Nanobody mutations at the CRM domain of Arabidopsis CRS2-associated factor 2

A site that mixes acidic, basic and nonpolar groups asks a binder to cover hydrophobic surface while accommodating the charges beside it. The CRM domain of mitochondrial CRS2-associated factor 2 from Arabidopsis thaliana posed this problem across neighbouring helices and strands.

Target sequence: ETLTEDEVTELIERYRHSDCTRQINLGKGGVTHNMIDDIHNHWKKAEAVRIKCLGVPTLDMDNICFHLEEKSGGKIVYRNINILVLYRGRNYDPKSRPI

Starting nanobody (VHH): QVQLVESGGGLVQAGGSLRLSCAASGRTSSINAMGWYRQAPGKQRELVAAISSEGITFYGDFVKGRFTISRGNAKNTVYLQMNSLSVEDTAVYYCAAAGSILALLAQDPKSDDFYWGQGTQVTVSS

Predicted starting complex, target first:
Amino acid sequence: ETLTEDEVTELIERYRHSDCTRQINLGKGGVTHNMIDDIHNHWKKAEAVRIKCLGVPTLDMDNICFHLEEKSGGKIVYRNINILVLYRGRNYDPKSRPI
Amino acid sequence: QVQLVESGGGLVQAGGSLRLSCAASGRTSSINAMGWYRQAPGKQRELVAAISSEGITFYGDFVKGRFTISRGNAKNTVYLQMNSLSVEDTAVYYCAAAGSILALLAQDPKSDDFYWGQGTQVTVSS
Repeated sequence: ETLTEDEVTELIERYRHSDCTRQINLGKGGVTHNMIDDIHNHWKKAEAVRIKCLGVPTLDMDNICFHLEEKSGGKIVYRNINILVLYRGRNYDPKSRPI
Repeated sequence: QVQLVESGGGLVQAGGSLRLSCAASGRTSSINAMGWYRQAPGKQRELVAAISSEGITFYGDFVKGRFTISRGNAKNTVYLQMNSLSVEDTAVYYCAAAGSILALLAQDPKSDDFYWGQGTQVTVSS
């Protein structure tokens, strides 16, 4: 079951701006186990999380997006330069997260 | 196949205005969102503005009300009115089109219906 376009766009608008308090920084280590833990902790209380990627080139951004989706089970719904919004999914269950 | 052709770029003095246009041609029936990105030398491409088929708009934070995106009467055309330009707005401006606003904003490389234009140069002189 997927969100409507209107629902996802409202979600994107809520999370894409720099004043969003639900943010995780992604460092040179890339998509680590600790980062995935942090994502799921945010997702316990919110449908999305803002990710700020520090110091990565554009080509690495494609790989980062792929690995974030693969390892978290979420969906990238917004990408602008080094800013991502990662959506947890409508049927998210904290007890079924990937290890 | 969809082709995007930008026009309206050029040289303008700081404080001035420009209006960019982008026309889509080809297999446009699957296109449901259009927008503008920009790239200055040595920088990454960043969102300027996007508009959905339903008229919902998104702007980059740097825009701060200075730019307005709109659709033309022909649904395959988008415009960007740029006011109060500064030297920091100097960049190549690229039209983008996608099958949905979500595909456009995610820049999803897996979308079969995501297209870039060739870009138009905007240069703002002080």

All structures and outcomes were computed, and none was confirmed by experiment. Numbering is sequential along each chain and follows no antibody scheme.

Initially, the binder's CDR2 loop faced the target's first helix, while CDR3 reached from that helix to the strand spanning target Lys75 to Asn80. Each design was made by mutating the incumbent, the best binder so far, and was compared with it.

1. Ile56Lys + Phe58Gln was likely a setback. In CDR2, Lys56 formed a salt bridge with target Asp6, which isoleucine had only grazed. Gln58 hydrogen-bonded to target Thr9 and Arg16 but gave up the phenyl ring's contact with Ile12. The lost nonpolar packing may have outweighed the polar gains, although the mutations were not separated.

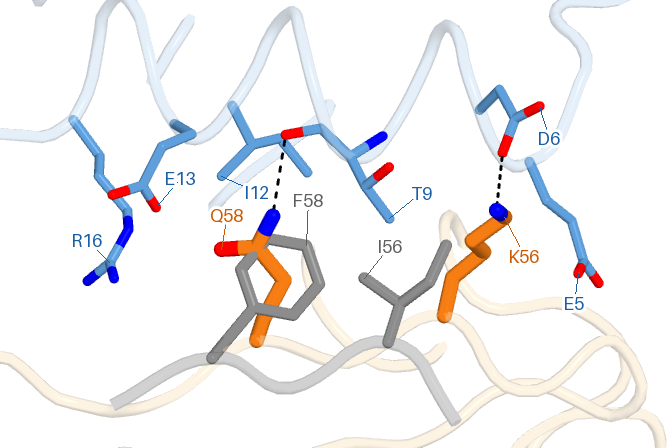
Ile56Lys + Phe58Gln, with old side chains in gray, new ones in orange, and target residues including Asp6, Thr9, Ile12 and Arg16 in blue. The close-ups each come from a single predicted structure, whose polar contacts are dashed; the description keeps to bonds found in a majority of the models.

2. With Ile101Gly + Leu105Asp, the binder was predicted to hold the target far more loosely. In CDR3, Ile101 had rested on target Glu5, while Leu105 had packed against target Ile12 and Tyr78 and made a backbone hydrogen bond with Arg79. No reliable pose remained, plausibly because both hydrophobic side chains were gone and a charge had replaced one.

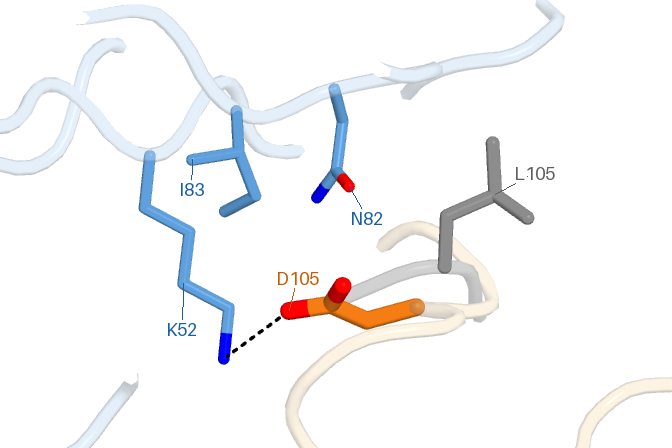
Leu105Asp, with the old binder overlaid on the new pose near target Lys52, Asn82 and Ile83.

3. Leu105Asp + Ala106Tyr sent predicted binding sharply down against the incumbent. Binder Ala106 had lain against target Val77, next to the Leu105 site. The complex could not be modelled with confidence; the cost of burying aspartate, the bulk of tyrosine, or both could have been responsible.

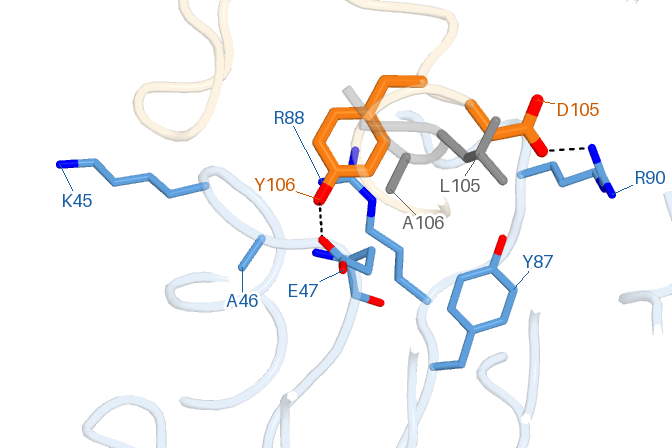
Leu105Asp + Ala106Tyr, with the old binder overlaid on the new pose near target residues including Lys45, Glu47, Tyr87 and Arg88.

4. Leu102Val was likely a slight improvement. The shorter CDR3 side chain kept leucine's contact with target Val8 and also met Val77. Valine may have fitted a little more neatly between helix and strand, and this design became the incumbent.

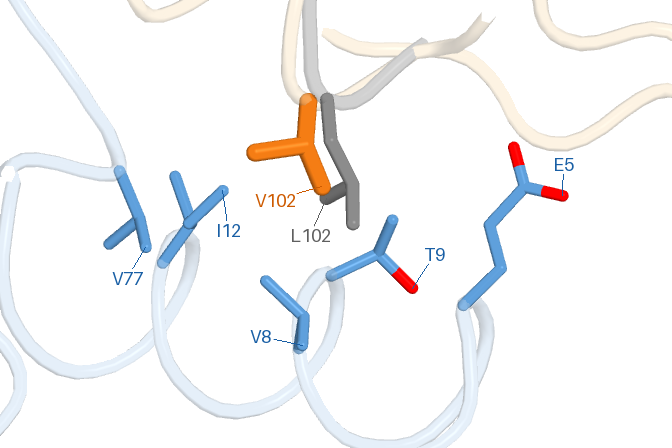
Leu102Val beside target Glu5, Val8, Thr9, Ile12 and Val77.

5. For Ala106Glu, the prediction was much looser binding. In the incumbent, the alanine sat against target Ile76 and Val77; with glutamate, the binder had no dependable placement. This nonpolar stretch probably offered neither room nor compensation for a carboxylate stripped of water.

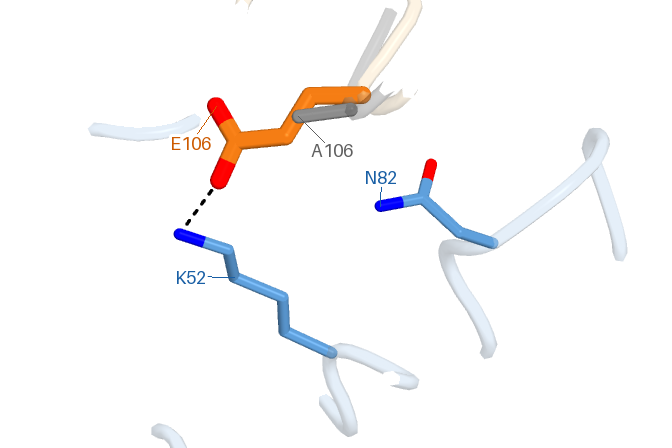
Ala106Glu, with the old binder overlaid on the new pose near target Lys52 and Asn82.

6. Glu54His left predicted binding about level with the incumbent. The CDR2 glutamate had faced like charges on target Glu5 and Asp6, whereas histidine packed against Glu5 and hydrogen-bonded to it. Binder Ile101 and Leu105 lost packing on the helix, perhaps offsetting the relief from repulsion. The mutation was not kept.

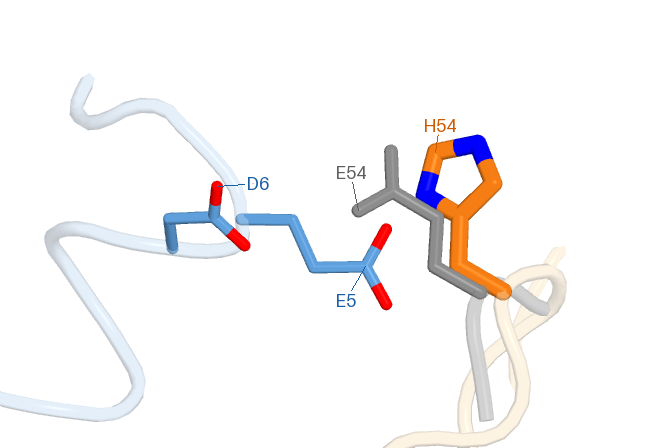
Glu54His beside target Glu5 and Asp6.

7. Val102Trp was likely a step backward. Tryptophan retained target Val8 but lost Val77, as did binder Ala106. The large ring may have displaced CDR3 from the strand, and new contacts outside that loop did not make up the difference.

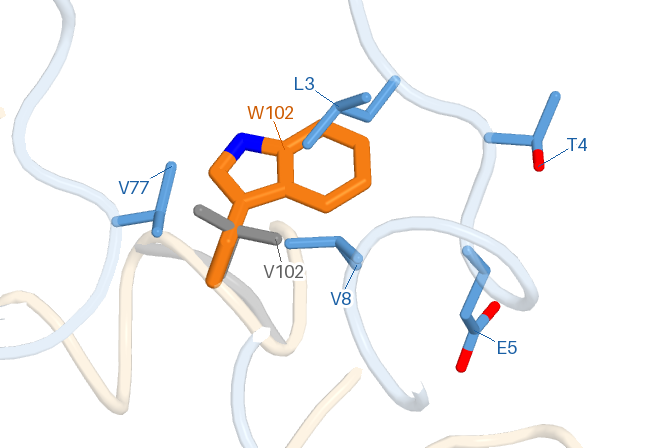
Val102Trp beside target Leu3, Thr4, Glu5, Val8 and Val77.

8. With Val102Leu + Lys110Arg, the binder was predicted to bind much as the incumbent did. The restored leucine touched both target Val8 and Val77, so that reach was not unique to valine. In CDR3, Lys110 had only brushed target Phe66; arginine formed a salt bridge with target Glu69 but approached the positive Lys75. These effects may have cancelled, and neither mutation was retained.

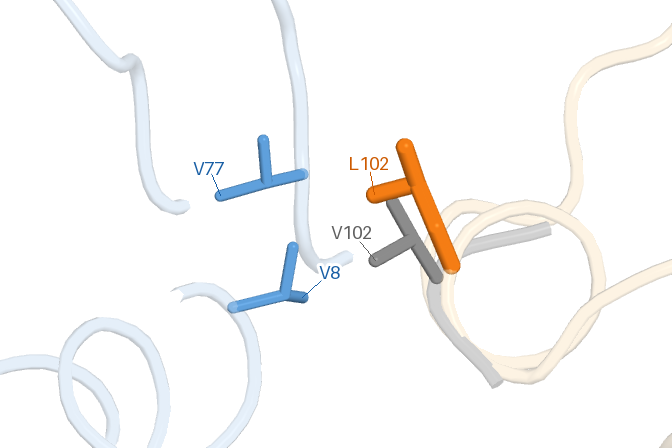
Val102Leu beside target Val8 and Val77.

9. Ile101Tyr + Ala106Glu put computed binding far below the incumbent's. Ile101 had engaged target Glu5 and Thr9, and Ala106 target Ile76 and Val77, but the new pose was too uncertain to interpret. Ala106Glu alone had been similarly damaging, so the tyrosine could not be judged.

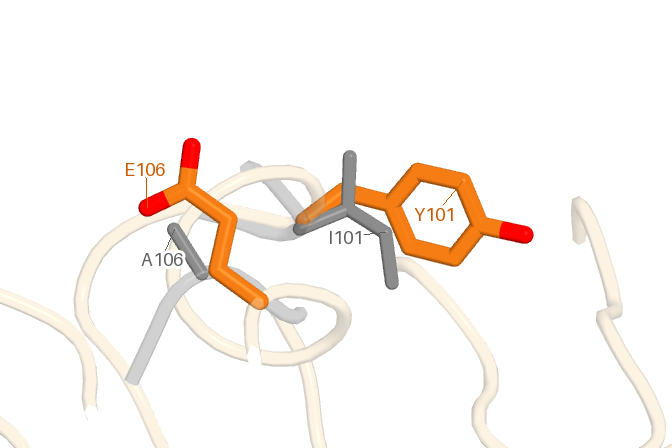
Ile101Tyr + Ala106Glu, with the old binder overlaid on the new pose and no target residue near enough to draw.

10. Gln107Gly + Asp108Leu was likely a setback. Gln107 in CDR3 had hydrogen-bonded to the backbone of target Arg79, and glycine still bonded to that residue through its own backbone. Leu108 exchanged a salt bridge with target Lys75 for contact with Cys65, while binder Leu105 and Ala106 each lost some packing. The missing charge pair or a more flexible loop could have explained the decline.

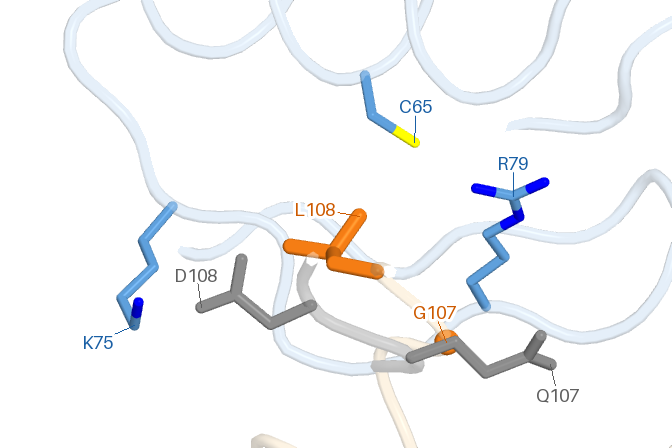
Gln107Gly + Asp108Leu beside target Cys65, Lys75 and Arg79.

11. For Phe58Asn, looser binding was predicted. The ring had covered target Thr9 and Ile12, whereas asparagine scarcely reached Thr9 and Glu13. Binder Leu105 also lost target Ile12. This isolated change suggested that the helix face needed a sizeable nonpolar partner, consistent with design 1.

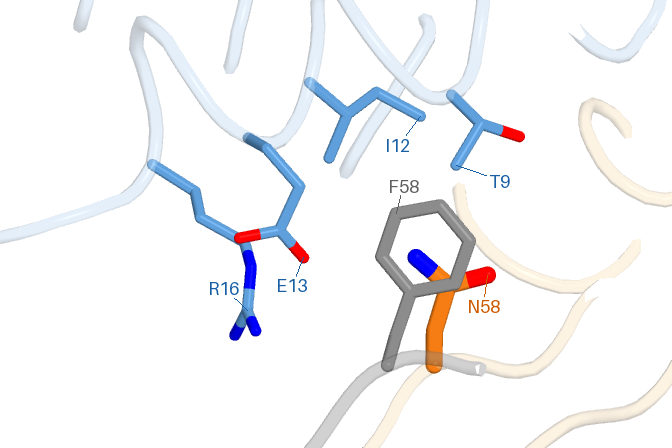
Phe58Asn beside target Thr9, Ile12, Glu13 and Arg16.

12. Leu105Trp lowered modelled binding relative to the incumbent. Tryptophan preserved leucine's contacts with target Ile12, Tyr78 and Arg79 and added Val8, although binder Ala106 lost target Val77. The contacts did not clearly explain the result; crowding of the loop was one possibility.

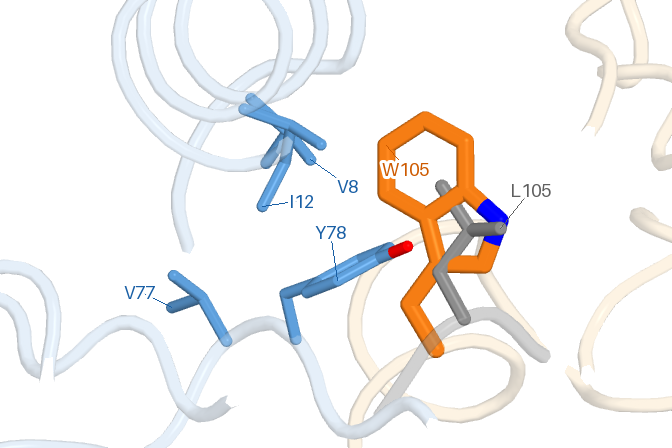
Leu105Trp beside target Val8, Ile12, Val77 and Tyr78.

13. Lys110Tyr was likely a severe setback. No trustworthy pose emerged, which lysine's marginal contact with target Phe66 did not explain. Since arginine had been tolerated in design 8, positive charge near target Glu69 may have mattered.

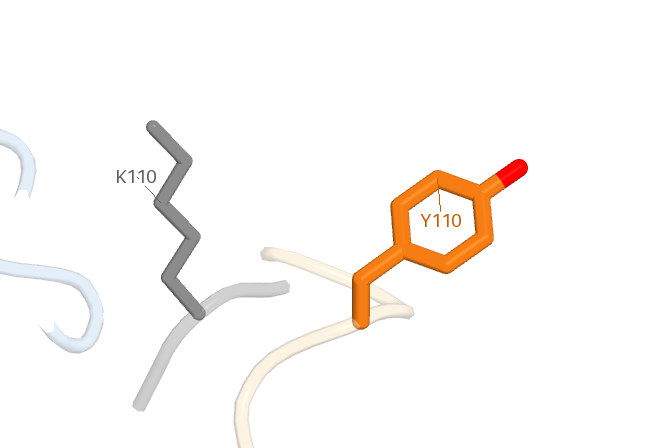
Lys110Tyr, with the old binder overlaid on the new pose and no target residue near enough to draw.

14. With Glu54Lys + Ile56Lys, the binder was predicted to bind more tightly. Lys54 replaced repulsion from target Glu5 and Asp6 with a salt bridge to Asp6, and Lys56 hydrogen-bonded to target Thr9, which isoleucine had hardly reached. A more positive CDR2 plausibly complemented the acidic end of the helix, though neither lysine could be credited alone. Both were carried forward.

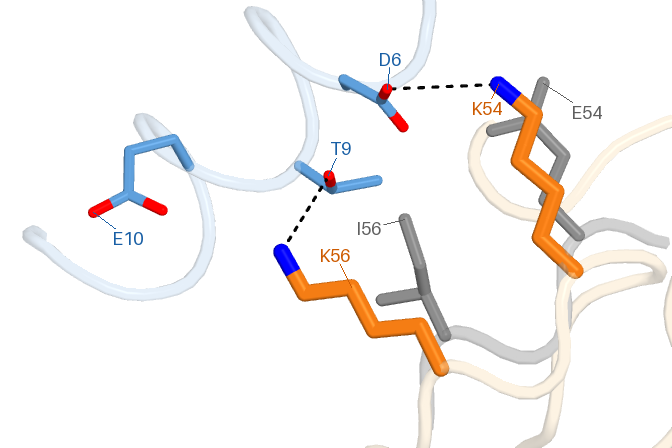
Glu54Lys + Ile56Lys beside target Asp6, Thr9 and Glu10.

15. Lys56Thr + Phe58Leu left expected binding flat against the incumbent. Thr56 traded lysine's hydrogen bond with target Thr9 for one with Glu5, and Leu58 lay against target Glu13 and Arg16 instead of Thr9 and Glu13. Binder Lys54 lost its salt bridge. Leucine may have preserved nonpolar coverage that the amides could not, but the incumbent stood.

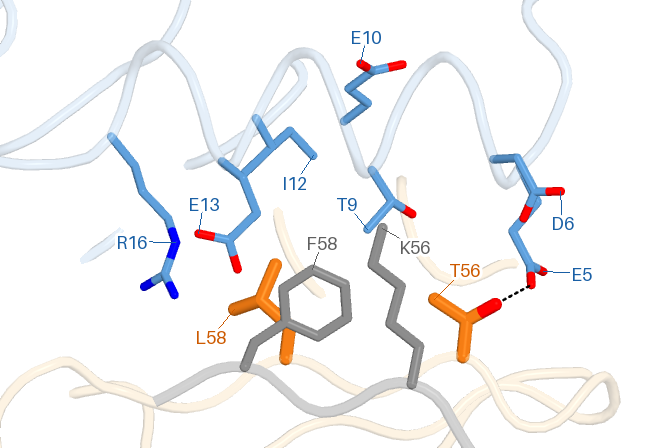
Lys56Thr + Phe58Leu beside target residues including Glu5, Thr9, Glu13 and Arg16.

16. Gln107Glu was likely a change for the worse. Glutamate formed a salt bridge with target Arg79 in place of glutamine's hydrogen bond to its backbone. Binder Asp108 meanwhile lost its bridge to target Lys75 and lay near the like-charged Glu69. The new ion pair apparently cost more than it supplied.

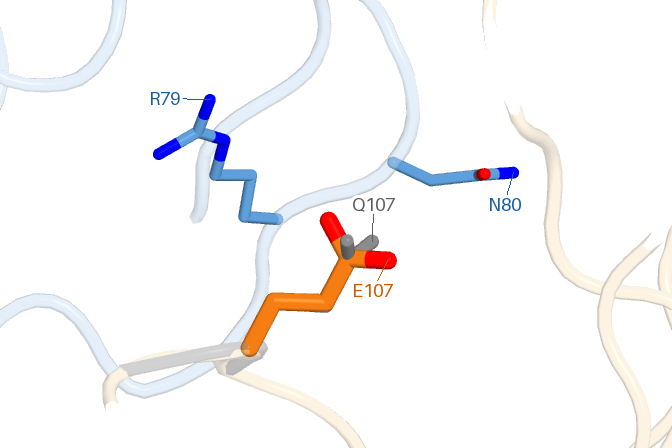
Gln107Glu beside target Arg79 and Asn80.

17. For Ile101Val, predicted binding was about the same as the incumbent's. Valine still rested on target Glu5 and added a hydrogen bond to it through the binder backbone, while binder Val102 lost target Val77. Isoleucine's extra carbon seemed to contribute little, and the incumbent was unchanged.

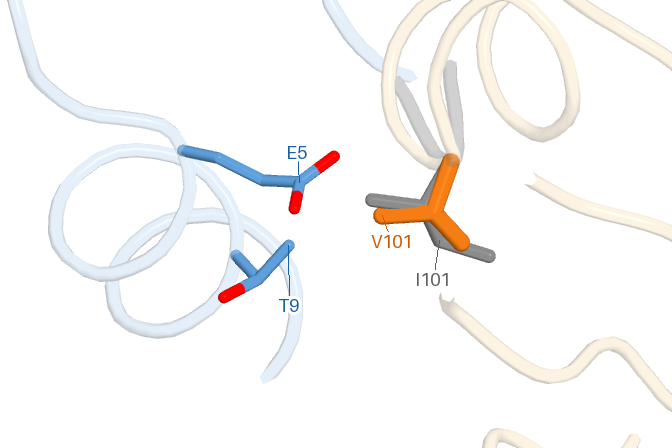
Ile101Val beside target Glu5 and Thr9.

18. Ile101Trp raised computed binding above the incumbent's. Where isoleucine had touched only target Glu5, tryptophan packed against Glu5 and Val8 and hydrogen-bonded to Thr9 and the Glu5 backbone. Its broad ring and polar NH probably suited this partly polar helix surface. The salt bridge to target Asp6 passed from binder Lys54 to Lys56, and hydrogen bonds to target Arg16 and His17 were lost. The mutation was adopted.

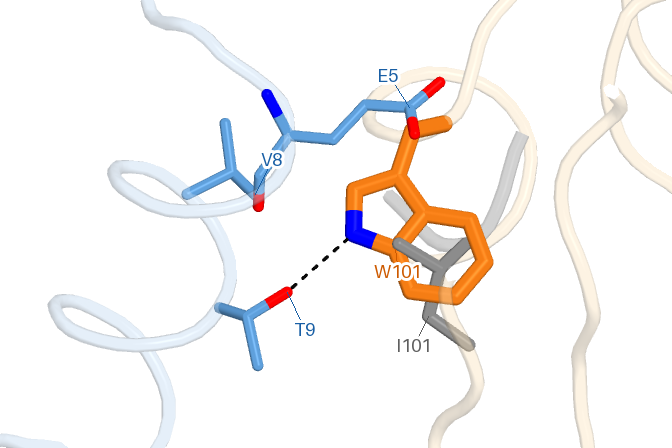
Ile101Trp beside target Glu5, Val8 and Thr9.

19. Leu105Glu was likely a major setback. Leucine had covered target Ile12 while its backbone paired with that of Arg79, and glutamate left no credible pose. Together with the aspartate designs, this single mutation suggested that the hydrophobic patch would not accept an acid.

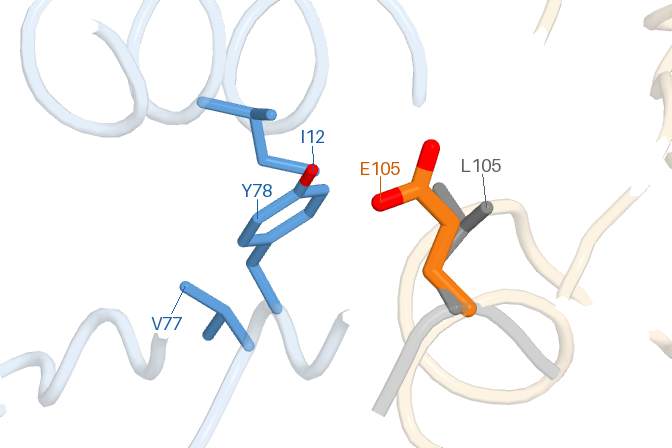
Leu105Glu beside target Ile12, Val77 and Tyr78.

Design 18 was the best overall. It carried Glu54Lys + Ile56Lys + Ile101Trp + Leu102Val, had a confidently modelled interface, and was predicted to bind far better than the starting nanobody.

Final sequence: QVQLVESGGGLVQAGGSLRLSCAASGRTSSINAMGWYRQAPGKQRELVAAISSKGKTFYGDFVKGRFTISRGNAKNTVYLQMNSLSVEDTAVYYCAAAGSWVALLAQDPKSDDFYWGQGTQVTVSS

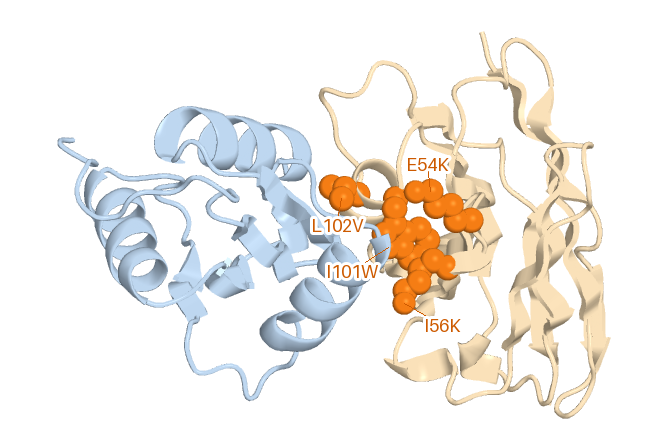
The whole final complex, with the target in pale blue, the binder in pale orange, and side chains that differ from the start as orange spheres.

The predictions favored a CDR3 fitted closely between the target's first helix and its strand. Binder Leu105 covered target Ile12 and paired with the Arg79 backbone, the small Ala106 lay on target Ile76 and Val77, and a modest aliphatic residue at binder position 102 bridged target Val8 and Val77. Along the helix, the preferred binder residues were tryptophan at 101 and a hydrophobe at 58, either phenylalanine or possibly leucine.

Around this core, the predictions favored complementary charge: the lysine pair at binder positions 54 and 56 near target Glu5 and Asp6, Asp108 opposite target Lys75, and a basic residue at 110, whose lysine finally paired with target Glu69 and Glu70. Neutral glutamine was preferred at binder position 107. They disfavored acids at binder positions 105 to 107, amides at 58, tryptophan at 102 or 105, and tyrosine at 110.